Side-chain changes in a minibinder against a cyclophilin-like domain

A phenylalanine on a target loop, surrounded by hydrophobic binder side chains, marked the site studied here. The target was the cyclophilin TM1367-like domain-containing protein of Candidatus Prometheoarchaeum syntrophicum, and the binder was a 79-residue miniprotein. All structures and outcomes described here were computed, and none was measured.

Target sequence: MSQTSFEISFSFIGTGKTVKGEIQRNNCPQTFEAIRDKIREKGFYTVRSRGNIGSTRTYWMILIGLRKGGEKDEYKKYKTGDIVYCPRQDALFLIIDNPKIQYPAYFIGKVTEGLELLSSLQNGVMCKIELKDIT

Starting binder: QELTAATEEEYAALLRQRFGVRIYDVDRAGDEAQFLIRFPRERDARRLVRRARREFGRDNVSLFPYRGRFYVVVFLRLA

Predicted complex (target, then binder):
Amino acid sequence: MSQTSFEISFSFIGTGKTVKGEIQRNNCPQTFEAIRDKIREKGFYTVRSRGNIGSTRTYWMILIGLRKGGEKDEYKKYKTGDIVYCPRQDALFLIIDNPKIQYPAYFIGKVTEGLELLSSLQNGVMCKIELKDIT
Amino acid sequence: QELTAATEEEYAALLRQRFGVRIYDVDRAGDEAQFLIRFPRERDARRLVRRARREFGRDNVSLFPYRGRFYVVVFLRLA
């Protein structure tokens, strides 16, 4: 029986802010495995992050650099708290509200804690990504 | 501060020679490389952070603890 989800944390270095989420296998199994495996190499993975352009924060990008292609079902009706992967930008998007995402993206999970912290982050902040509560 | 983009290997040599550090890991994401340097003591990591930020910019260098060690991460744009 394969793992169907894992808990992930995004710790924004130097800010004391941590956002937690759940990454799910169902829709994007190759992306799911790529994320899990990349973090498992050292127990963490560090990346840059930034928000959308504009005066209102609608998403936060984690520049994860997976180098994966698209999956089966493109996702277009983004909901608050969704985590989606965009292959063209090679980034995870943590959805806040009514985003304008330029390229196709694929649903991979949901933010479970700390979504409200994203609005106060500064562009370019580094993010440490870890697996939470892994077997 | 004026920084000319360089190759991954040129940056590695710079870090080793200028800062006297051993590189723990290197990873590439798009047009950047991230260099990870590990220290047993926080004060040595903090000293590197101060020096590296002066040369590479504040936003490109960070410090975090992990499992009893102190990690400095440096992001540098590749040529």

That phenylalanine was F44. It led into a target strand carrying Y45, T46, V47 and R48, with M126, K128 and E130 on another strand and K38 and K42 on a helix. The binder faced this surface with four strands, offering acidic groups to the basic residues and hydrophobic groups to the patches between them. Each candidate was made from the best design so far, called the working design, and compared with it.

The first candidate, E32R + V73P, had much lower predicted affinity. The binder's E32, on strand 2, had formed a salt bridge with target R48, and arginine would replace that attraction with repulsion. V73, on strand 4, had only grazed target T46 and M126, but proline lacks the backbone NH that strand pairing uses. The model could not place this binder reliably, and either change could have been responsible.

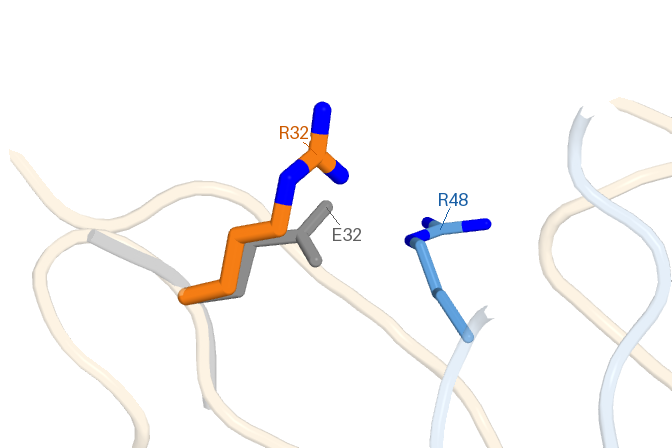
E32R near target R48, overlaid on the earlier design's pose, with the old side chain gray, the new one orange and target residues blue. Only one of the repeated predictions is pictured each time, with dashes for its possible hydrogen bonds; some don't hold up in repeat predictions, and the text doesn't count them.

D27P + L36V was predicted to impair binding severely. On binder strand 1, D27 had paired with target K38 and rested against Y45, while L36 on strand 2 had covered target K42 and F44. Proline removed the charge and valine shortened the hydrophobic reach, both plausible costs, though no dependable complex emerged to show them.

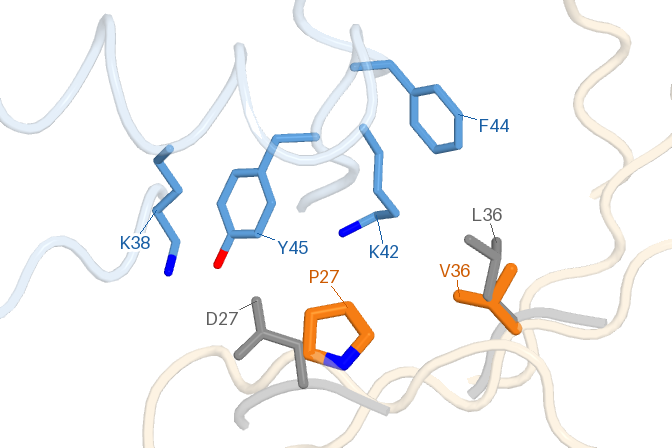
D27P + L36V overlaid on the earlier pose, with target K38, K42, F44 and Y45.

With D59M + N60K, predicted binding was greatly reduced. Both binder loop residues had hydrogen-bonded to target R48, D59 through its backbone. Methionine could in principle keep a backbone bond, whereas lysine would put a positive charge beside the arginine. That made N60K the likelier suspect, but the binding mode was uncertain and the changes were not separated.

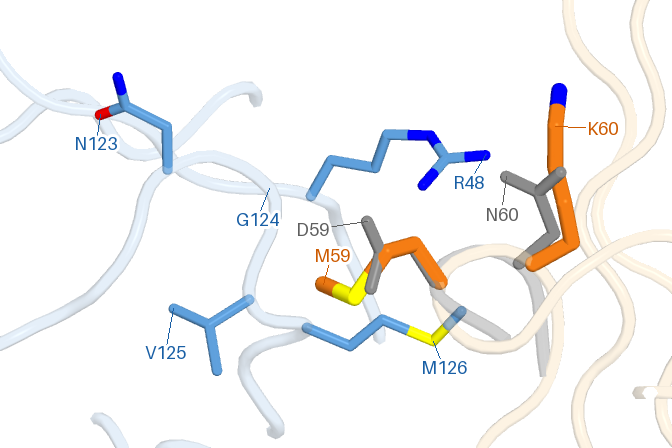
D59M + N60K overlaid on the earlier pose, with target R48 and N123 through M126.

F64G alone gave a far poorer predicted binder. From binder strand 3, the F64 ring had lain against target I13, F44, T46 and K128. Glycine removed that whole surface and is also a poor strand former. The model no longer settled on a complex, suggesting that the ring anchored the interface, supported the strand, or both.

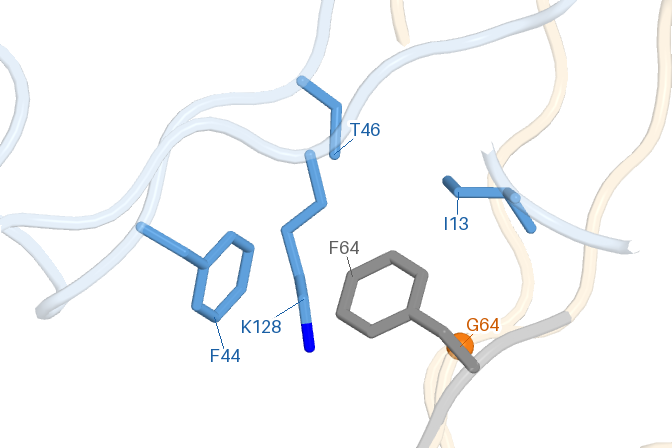
F64G overlaid on the earlier pose, with target I13, F44, T46 and K128.

Predicted affinity was lower for V61M + Y66S. Both positions lay on binder strand 3, and methionine at 61 merely brushed target M126, as valine had. Y66 had spread across target G43, F44 and E130, but serine reached only F44. New contacts from binder Y24 to target K42 and binder R67 to target G43 evidently did not compensate. Losing the ring was the more likely cost.

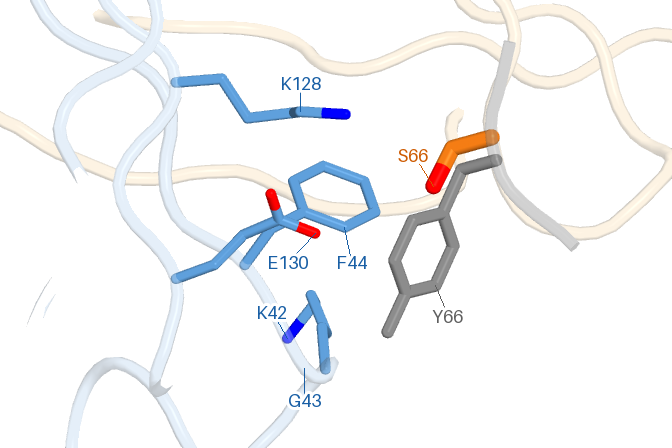
Y66S with target K42, G43, F44, K128 and E130.

D25M + V61L sharply reduced predicted binding. The binder's D25, on strand 1, had formed a salt bridge with target K42, which neutral methionine could not reproduce. V61 had been marginal to the interface, although leucine might have disturbed the binder's own core. With no trustworthy complex to inspect, the lost charge pair remained only a probable explanation.

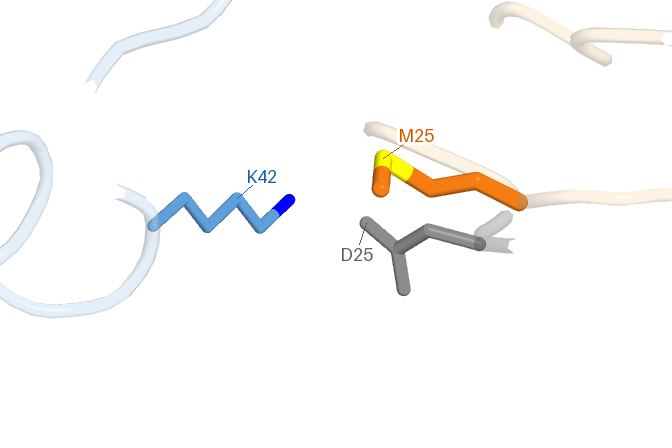
D25M with target K42.

E32Y + S62Q was a much poorer predicted binder. Tyrosine gave up the binder's salt bridge to target R48. On strand 3, the small S62 had sat against target M126, where a longer glutamine might crowd the surface. The placement was too uncertain to tell these effects apart.

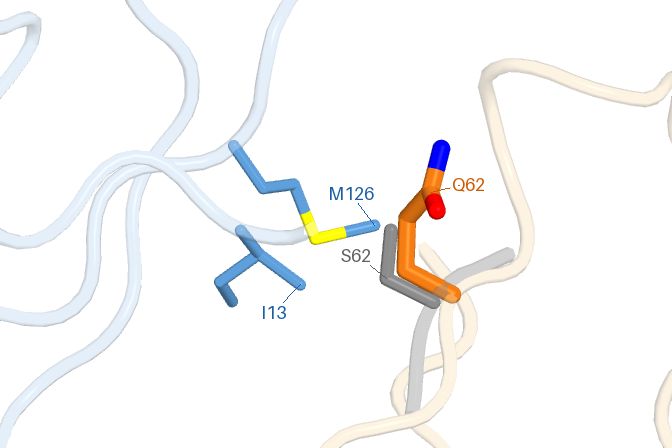
S62Q with target I13 and M126.

Predicted affinity was also far lower with D27Q + E32W. These changes neutralized the binder's partners for target K38 and R48 together. Glutamine can hydrogen-bond to lysine and tryptophan can stack on arginine, but neither supplies an opposite charge, which may be why no convincing complex was found.

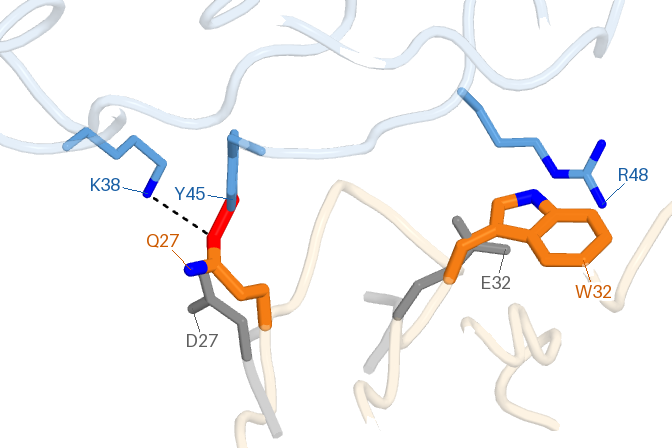
D27Q + E32W with target K38, Y45 and R48.

L36P + F75L was predicted to impair binding heavily. Proline interrupted binder strand 2 where leucine had met target K42 and F44. On strand 4, F75 had lain across target V47, R48 and M126, and leucine offered less area and no flat face. The model found no reliable arrangement, and damage to the fold could not be distinguished from lost contact.

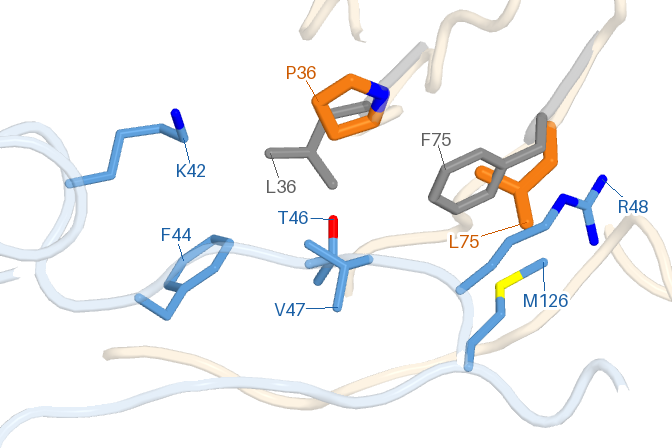
L36P + F75L overlaid on the earlier pose, with target K42, F44, T46, V47, R48 and M126.

For F64R + P65A, predicted binding was strongly reduced. Arginine put a charge where the binder's ring had met target I13 and F44, close to the positive K128. Binder P65 had only skimmed K128, though it may have shaped strand 3. The complex was left unresolved, consistent with the earlier result for removing the F64 ring.

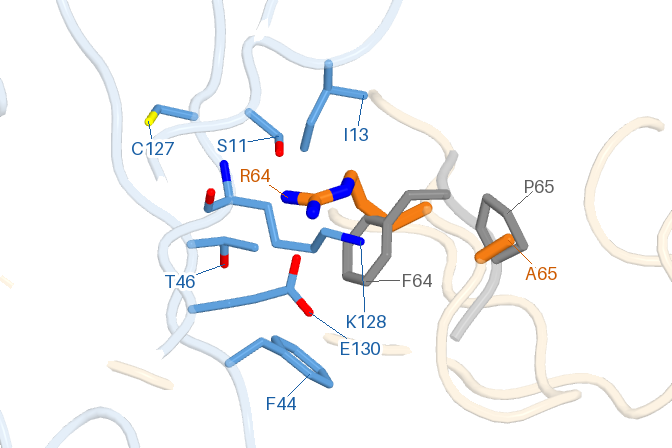
F64R + P65A overlaid on the earlier pose, with target S11, I13, F44, T46, C127, K128 and E130.

D27E + L36N had much lower predicted affinity. Glutamate kept the binder's charge opposite target K38 but extended it by one carbon. Asparagine, similar to leucine in size, brought a polar amide to the greasy surface of target F44. The latter seemed the harsher substitution, but without a credible complex, glutamate could not be cleared.

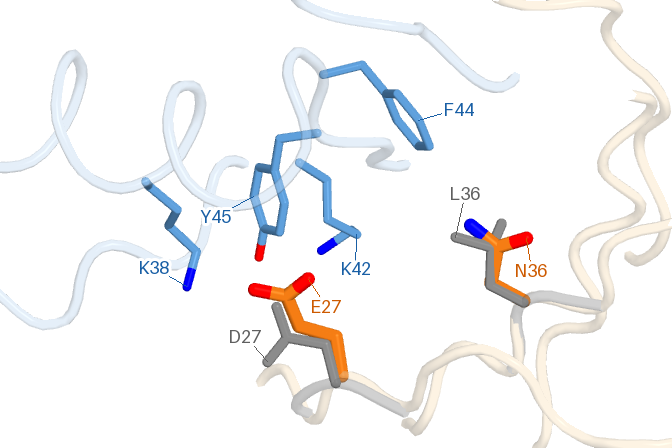
D27E + L36N overlaid on the earlier pose, with target K38, K42, F44 and Y45.

N60D + F75H made a far poorer predicted binder. Aspartate in the binder loop might have been expected to suit target R48, to which asparagine had hydrogen-bonded. Histidine, however, offered a smaller, more polar ring to target V47 and M126. The model gave no firm placement, so any benefit from the acid could have been masked.

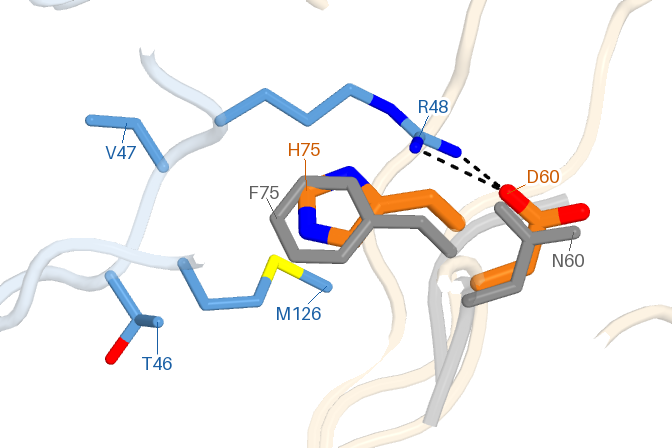
N60D + F75H with target T46, V47, R48 and M126.

D59Q + V61Y was predicted to impair binding greatly. Glutamine need not have broken the backbone bond from binder position 59 to target R48. Tyrosine added considerable bulk at 61, which had scarcely reached target M126, and might have distorted strand 3. The old contacts explained little, and the new ones could not be established.

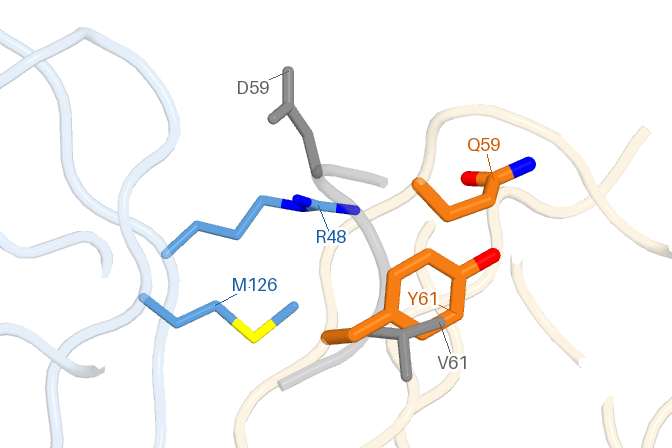
D59Q + V61Y overlaid on the earlier pose, with target R48 and M126.

D59R + Y66F had higher predicted affinity and became the working design. Binder R59 kept the backbone hydrogen bond to target R48 despite the reversed charge. F66 retained the contacts with target G43, F44 and E130, so the tyrosine hydroxyl appeared dispensable. These preserved contacts did not explain the gain, and neither change could be credited alone.

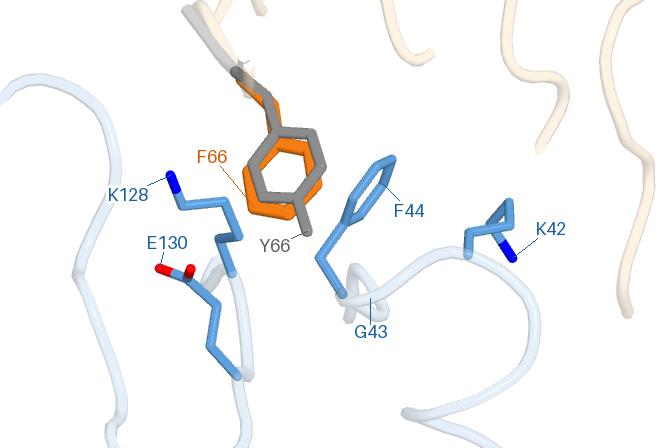
Y66F with target K42, G43, F44, K128 and E130.

A29I was predicted to improve binding and was carried forward. Alanine on binder strand 1 had made no lasting target contact, whereas isoleucine reached target Y45. Binder V73 also settled against target M126, while D27 lost a hydrogen bond it had been making to Y45. This single change probably helped by adding hydrophobic contact with a branched side chain well suited to a strand.

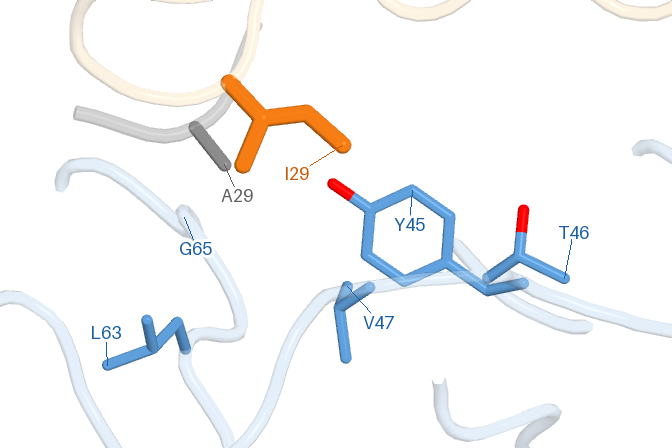
A29I with target Y45, T46, V47, L63 and G65.

R28E + V73Y lowered predicted affinity drastically. Binder R28, on strand 1, had been in slight contact with target R67, so glutamate looked electrostatically reasonable. V73 now sat against target M126, where tyrosine may have been too large. Crowding was only an inference, since the model could not dock the candidate with any certainty.

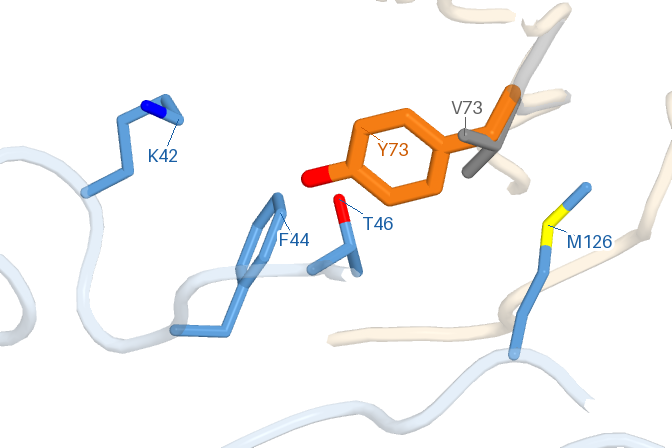
V73Y overlaid on the earlier pose, with target K42, F44, T46 and M126.

R59Q + F66V was a much poorer predicted binder. Glutamine kept the backbone bond to target R48 but lost a hydrogen bond that R59 had made to the backbone of target N123. Valine touched F44 but no longer G43 or E130. Elsewhere, binder Q34 lost a hydrogen bond to target T46 and V73 left M126, while binder R67 gained a bond to the target K42 backbone. The interface seemed to have shifted, through either change or both.

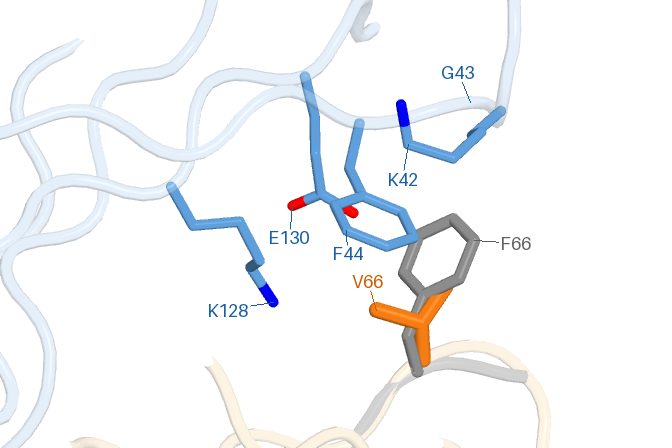
F66V with target K42, G43, F44, K128 and E130.

With F56L + F66H, predicted binding was improved, and both changes were kept. Position 56, on binder helix 2, had no persistent target contact before or after. H66 gave up target G43 and E130 but stayed against F44 and hydrogen-bonded to K128. Serine and valine had lost the same contacts in poorer candidates, so keeping a ring and adding a polar bond may have made the difference. An indirect contribution from F56L remained possible.

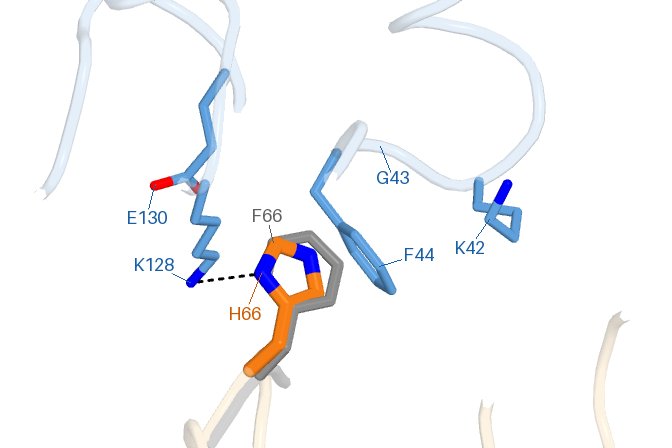
F66H with target K42, G43, F44, K128 and E130.

That candidate was the best overall. It carried A29I + F56L + D59R + Y66H relative to the start, had much higher predicted affinity, and formed a confidently modelled interface.

Final binder: QELTAATEEEYAALLRQRFGVRIYDVDRIGDEAQFLIRFPRERDARRLVRRARRELGRRNVSLFPHRGRFYVVVFLRLA

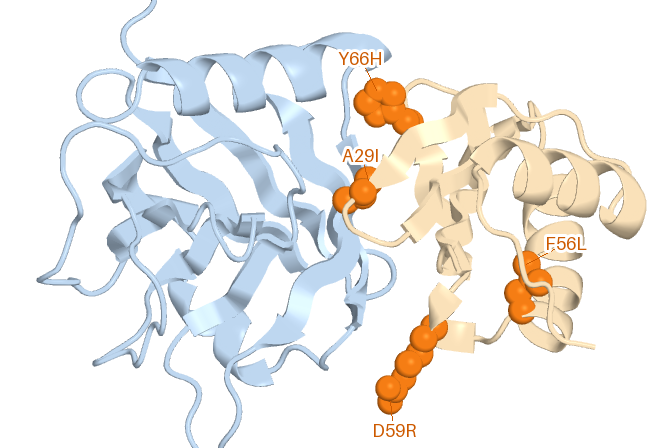
The final complex, with the target pale blue, the binder pale orange and side chains that differ from the start as orange spheres.

For this target, the predictions favored a hydrophobic center flanked by acidic groups. Binder F64, L36 and Y71 surrounded target F44, F75 covered V47, R48 and M126, and I29 extended the contact to Y45 and V47. Only positions 64 and 29 were tested alone, supporting a large ring at the former and a branched hydrophobic group at the latter. Position 66 fared best with a ring, including histidine able to bond to target K128.

Around that center, the favored designs kept binder D25, D27 and E32 opposite target K42, K38 and R48, with Q34 hydrogen-bonded to target T46 and N60 to R48. Position 59 met R48 through its backbone and accommodated arginine. On the evidence of mostly paired changes, the predictions argued against removing those acids, introducing prolines into the strands, making L36 or F75 smaller or more polar, and adding bulk at 61, 62 or 73 near target M126.